The target is a stress responsive alpha-beta barrel domain protein from Sebaldella.

Target sequence: MIVHIVFFKLKNYPVGIKELKENIAALKDKIKEIREFQVGEDFSREDRSYDLALYSAFDTKEDLESYAINKDHLEVINNYVKVYCDHTKVVDFEK

Starting nanobody, numbered sequentially along the chain: EVQLVESGGGLVQPGGSLRLSCVGSGRTVSTNAMGWYRQAPGQEPEFLARIFSSGNTKYADSVKGRFTISRDLAKSTVYLQMDYLKPEDTAVYYCNAVLRNMMGPAWGQGTQVTVSS

All structures here are computer models, and the effects on binding are predicted from them rather than measured.

What happens on changing the binder's threonine 31 to alanine in CDR1 and serine 53 to histidine in CDR2? Thr31 grazes the target's helical Glu65, which Ser53 holds by side-chain and backbone hydrogen bonds. Predicted affinity is lower. The variant has no reliable pose, though losing the serine hydroxyl may contribute.

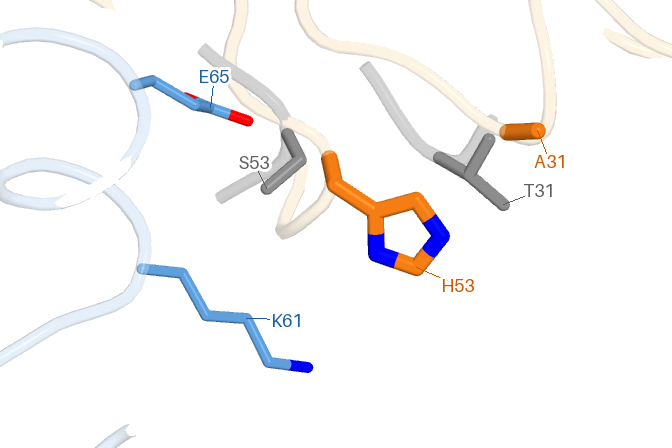
Serine 53 to histidine and threonine 31 to alanine near target Lys61 and Glu65, with old side chains gray, new ones orange and target residues blue. These views use one predicted model apiece and draw its polar contacts as dashes; only those that persist from model to model count as bonds in the text.

How about alanine 33 to serine in CDR1, with arginine 100 to tyrosine in CDR3? Ala33 rests against target Glu65. Arg100 forms a salt bridge with target Asp92, touches Leu64 and makes a backbone hydrogen bond to His4. The variant ranks worse. Its placement is uncertain, leaving the cause open.

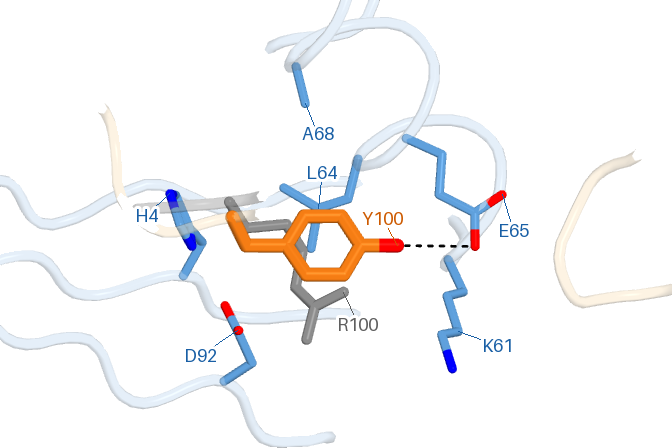
Arginine 100 to tyrosine near target His4, Leu64 and Asp92.

What if arginine 100 goes to lysine, alongside leucine 99 to phenylalanine? Leu99 only brushes target Ala68. Predicted affinity is about the same, and the starting nanobody remains the working design. Phe99 stays peripheral, while Lys100 keeps the Leu64 contact without the bonds to Asp92 and His4. The salt bridge therefore seems dispensable.

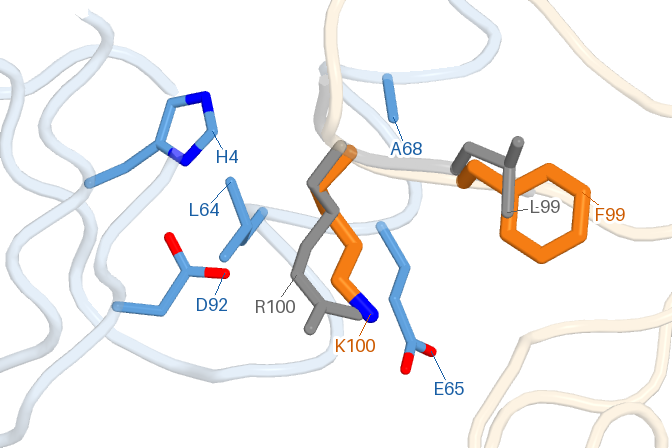
Arginine 100 to lysine and leucine 99 to phenylalanine near target Leu64, Ala68 and Asp92.

Where does phenylalanine 52 to tyrosine lead, paired with serine 53 to histidine? Both lie in CDR2, with Phe52 against target Glu62 and Glu65 and Ser53 bonded to Glu65. It ranks worse, without a dependable pose. His53 has now appeared in two setbacks, but never alone.

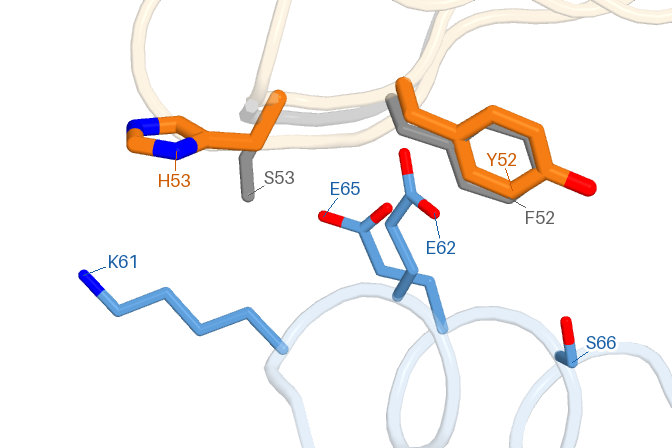
Phenylalanine 52 to tyrosine and serine 53 to histidine near target Glu62 and Glu65.

In CDR3, what comes of asparagine 101 to threonine and glycine 104 to aspartate? Asn101 makes a backbone hydrogen bond to target Thr88, on a strand, and Gly104 skims Ile77. The pair lowers predicted affinity. No pose is trustworthy, but a charge beside hydrophobic Ile77 could be costly.

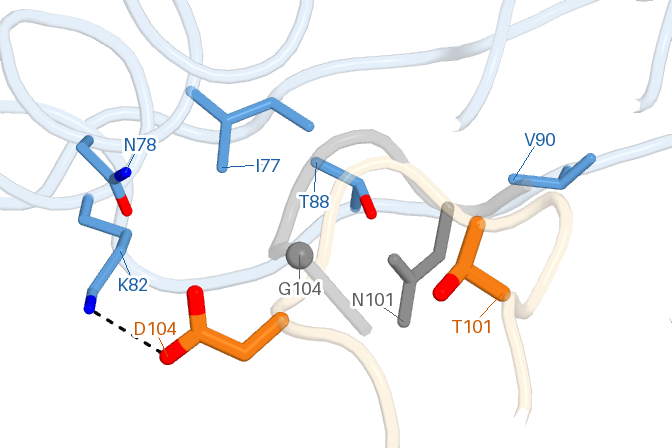
Asparagine 101 to threonine and glycine 104 to aspartate near target Ile77 and Thr88.

What is the effect of alanine 33 to lysine with serine 54 to isoleucine? Ala33 sits against target Glu65, and Ser54 has slight contact with Glu62. This variant ranks far worse and cannot be placed with confidence. Lysine might complement the acidic surface, but may be too long for alanine's space.

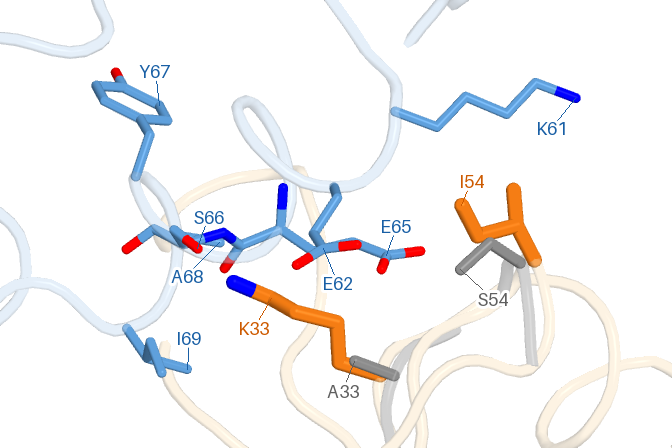
Alanine 33 to lysine and serine 54 to isoleucine, overlaid on the earlier pose near target Glu62 and Glu65.

How do phenylalanine 52 to arginine and glycine 104 to methionine fare? The ring of Phe52 covers target Glu62 and Glu65, while Gly104 just reaches Ile77. Predicted affinity is much lower, and the pose is unresolved. Possibly a flexible, charged chain cannot replace the flat ring, even beside glutamates.

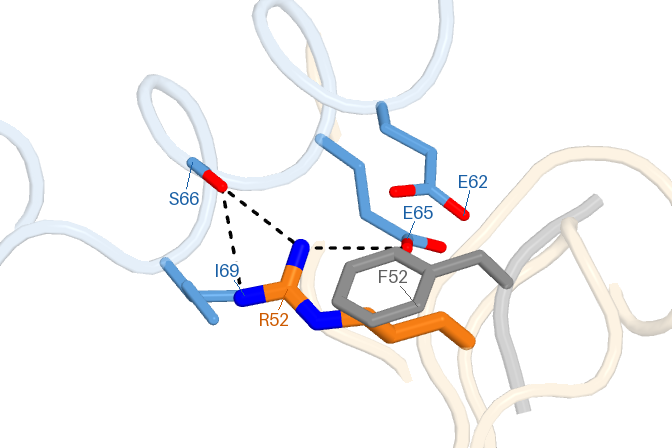
Phenylalanine 52 to arginine near target Glu62 and Glu65.

What follows from serine 54 to threonine and arginine 100 to threonine? Ser54 grazes target Glu62, while Arg100 engages His4, Leu64 and Asp92. The variant ranks better and becomes the working design. Thr54 presses against Glu62 and hydrogen-bonds to it. Thr100 touches Leu64 and Glu65 and hydrogen-bonds to Asp92. Threonine's combination of methyl and hydroxyl may suit both sites, although the binder's Asn101 loses its bond to target Thr88 and its Met102 leaves target Phe8.

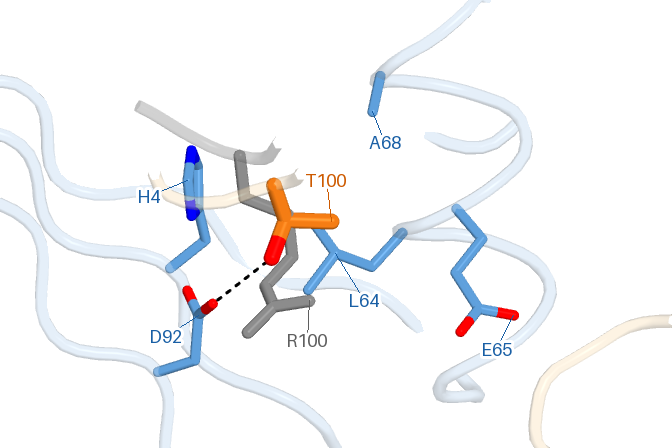
Arginine 100 to threonine near target Leu64, Glu65 and Asp92.

What about serine 53 to isoleucine with asparagine 56 to aspartate? These CDR2 residues hydrogen-bond to target Glu65 and Glu62, respectively. Predicted affinity is far lower than for the working design. With no credible pose the reason is tentative: isoleucine lacks a hydroxyl, and aspartate would bring negative charge to an acidic patch.

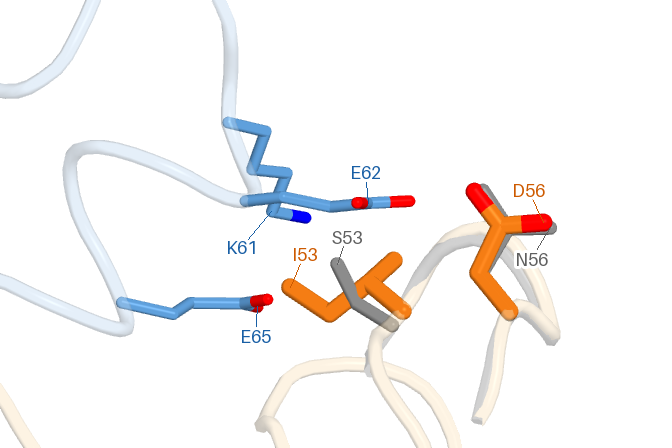
Serine 53 to isoleucine and asparagine 56 to aspartate, overlaid on the earlier pose near target Glu62 and Glu65.

How does the design respond to serine 53 to threonine and methionine 102 to tryptophan? Ser53 bonds to target Glu65, while Met102 now has no consistent partner. Predicted affinity is higher, and both edits are kept. Thr53 preserves the hydrogen bonds and adds contact with Lys61 and Glu65. Trp102 fills a largely hydrophobic pocket formed by target Val6, Phe8, Ile24, Leu27, Leu54, His73, Val76, Ile77 and Val81. Binder residues 100 and 101 regain their backbone bonds to target His4 and Thr88, while the Asp92 bond goes. Burying the large ring probably helps, though neither edit is tested alone.

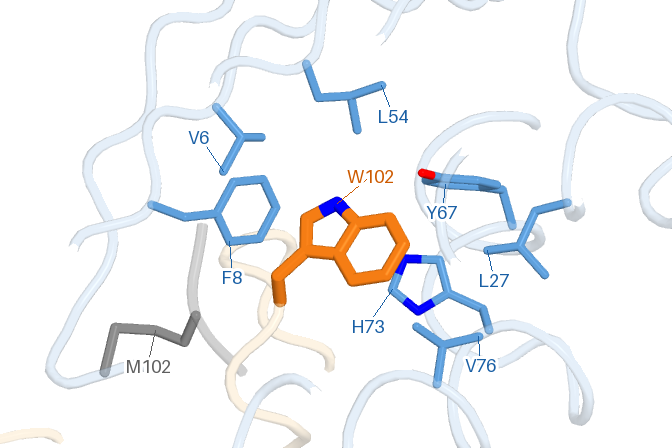
Methionine 102 to tryptophan among target Val6, Phe8, Leu27 and His73, with the old binder overlaid on the new pose.

What do threonine 31 to proline and phenylalanine 52 to glycine do? Thr31 brushes target Lys61, and Phe52 lies across Glu62 and Glu65. The result ranks far worse. Pro31 makes no lasting contact, Gly52 hardly reaches Glu65, and the binder's Asn56 loses its bond to target Glu62. Removing the ring plausibly leaves this part of CDR2 unsupported.

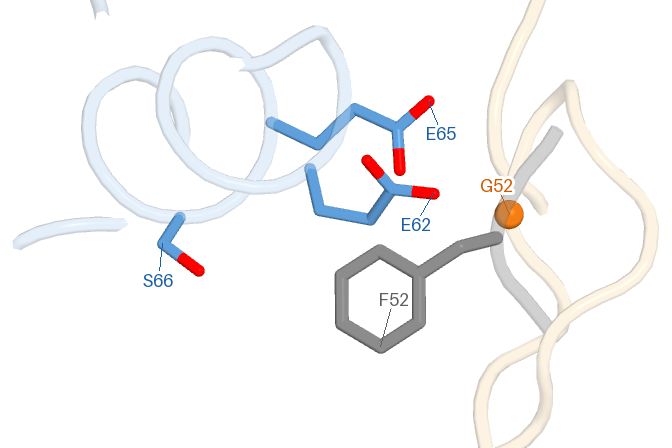
Phenylalanine 52 to glycine near target Glu62 and Glu65.

And threonine 31 to serine with glycine 104 to leucine? The old residues make only glancing contact, with target Lys61 and Ile77 respectively. Predicted affinity is much higher, making this the working design. Leu104 nestles against target Leu74, Ile77 and Lys82, and the binder's Pro105 also meets Leu74. Thr100 trades target Leu64 for Ala68. Since Ser31 has no stable contact, covering this hydrophobic helix surface is the likelier explanation.

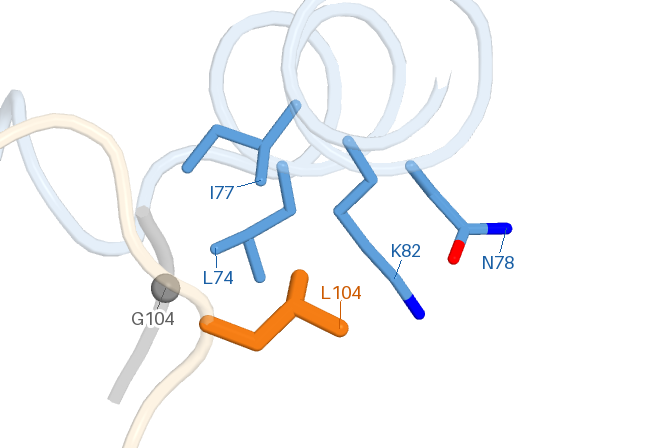
Glycine 104 to leucine near target Leu74, Ile77 and Lys82.

What results from phenylalanine 52 to histidine and methionine 103 to tryptophan? Phe52 contacts target Glu62 and Glu65, and Met103 skims Ile77. The variant ranks far worse. His52 hydrogen-bonds to Glu65, and Trp103 touches Ile77 and Val81 and bonds to Thr88. However, the pose shifts, and the binder's Thr100 loses its backbone bond to target His4. The new contacts may come at the expense of the overall fit.

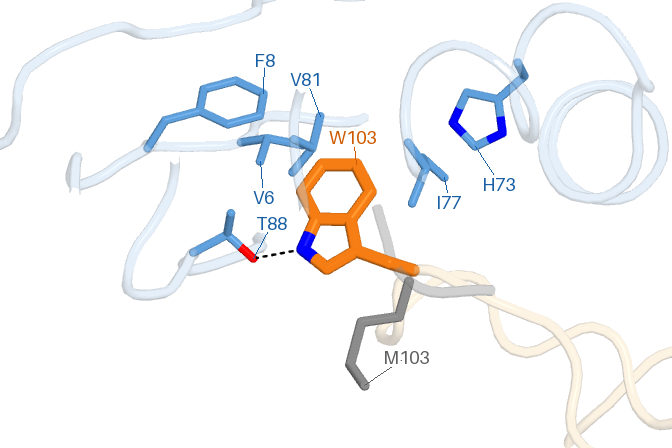
Methionine 103 to tryptophan near target Ile77, Val81 and Thr88.

How does threonine 53 to methionine play out with threonine 100 to serine? Thr53 hydrogen-bonds to target Glu65, while Thr100 touches Ala68 and bonds to His4 through the backbone. Predicted affinity is far lower, with no settled pose. Methionine's lack of a hydroxyl fits the earlier pattern at position 53, but Ser100 may contribute too.

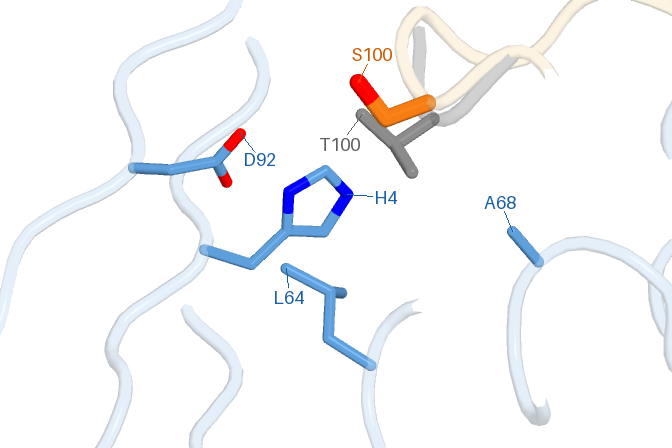
Threonine 100 to serine near target His4 and Ala68.

What of valine 98 to isoleucine and methionine 103 to serine? Val98 leans on target Ile69, and Met103 grazes Ile77. The ranking is essentially unchanged, so the working design stays. Ile98 adds contact with target Ala68 as Thr100 loses it, and the binder's Leu104 leaves target Leu74. Gains and losses may cancel, with Ser103 as peripheral as methionine was.

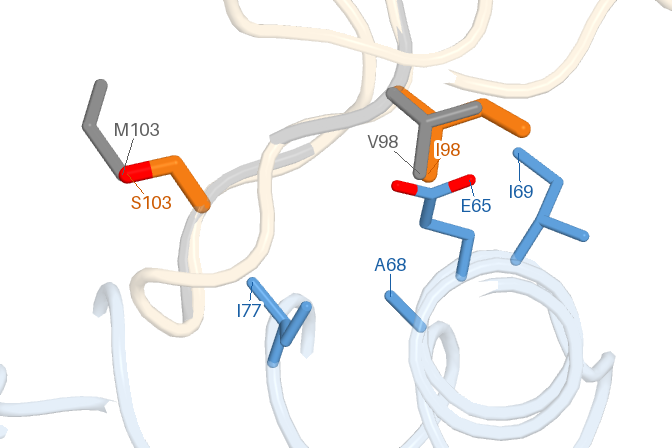
Valine 98 to isoleucine and methionine 103 to serine near target Ala68, Ile69 and Ile77.

What happens with tryptophan 102 to methionine and methionine 103 to tyrosine? Trp102 occupies the pocket around target Phe8 and His73, while Met103 sits at its edge by Ile77. The pair ranks far worse and gives no reliable pose. Methionine probably fills the pocket less well, and a ring at 103 may be an additional burden.

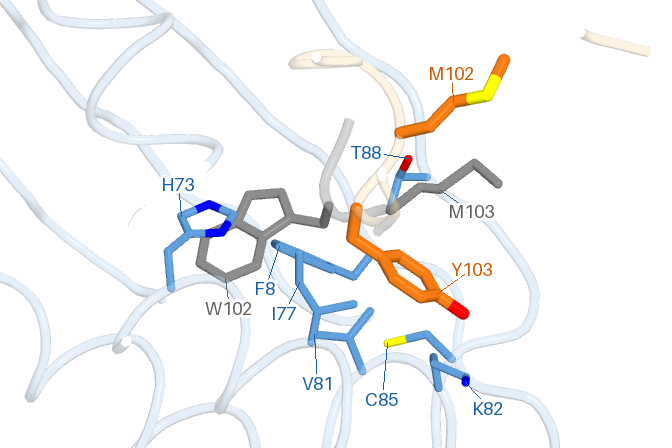
Tryptophan 102 to methionine and methionine 103 to tyrosine, overlaid on the earlier pose near target Phe8, His73 and Ile77.

How do asparagine 56 to phenylalanine and leucine 104 to asparagine compare with the working design? Asn56 hydrogen-bonds to target Glu62, and Leu104 covers Leu74, Ile77 and Lys82. Predicted affinity is much lower. Phe56 touches Glu62 without bonding, while Asn104 exchanges leucine's contacts for a hydrogen bond to target Asn78. Each site seems to have lost the chemistry that suits it.

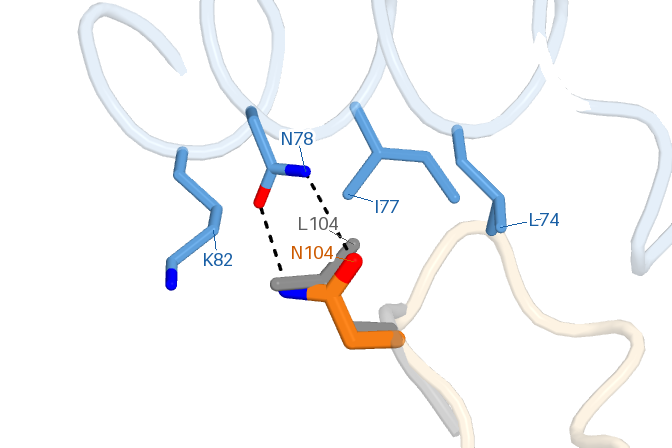
Leucine 104 to asparagine near target Leu74, Ile77, Asn78 and Lys82.

The best design overall carries Ser31, Thr53, Thr54, Thr100, Trp102 and Leu104. It ranks far better than the start, with a confidently modelled interface.

Final sequence: EVQLVESGGGLVQPGGSLRLSCVGSGRTVSSNAMGWYRQAPGQEPEFLARIFTTGNTKYADSVKGRFTISRDLAKSTVYLQMDYLKPEDTAVYYCNAVLTNWMLPAWGQGTQVTVSS

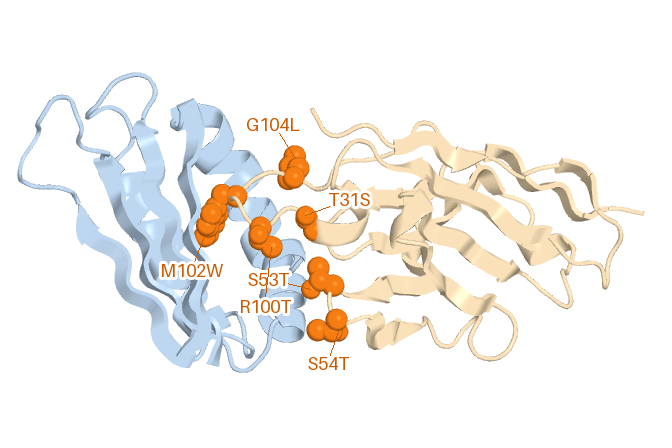
The final complex, with the target pale blue, the binder pale orange and changed side chains as orange spheres.

Against this target, the predictions favor a hydrophobic CDR3 anchor: tryptophan at 102 in the pocket around target Phe8, and leucine at 104 against Leu74 and Ile77. Binder Thr100 and Asn101 add backbone bonds to target His4 and Thr88, with no apparent need for a salt bridge. Opposite target Glu62 and Glu65, the predictions favor phenylalanine at binder position 52 and small, neutral hydrogen-bonding residues: Thr53, Thr54 and Asn56. Binder Ala33, Arg50 and Val98 complete the contact with target Glu65 and Ile69.

Because the edits come in pairs, the cautions are provisional. The predictions argue against replacing the binder's Phe52, losing the hydroxyl at 53 or the amide at 56, and placing lysine at 33, a large ring at 103 or a polar side chain at 104.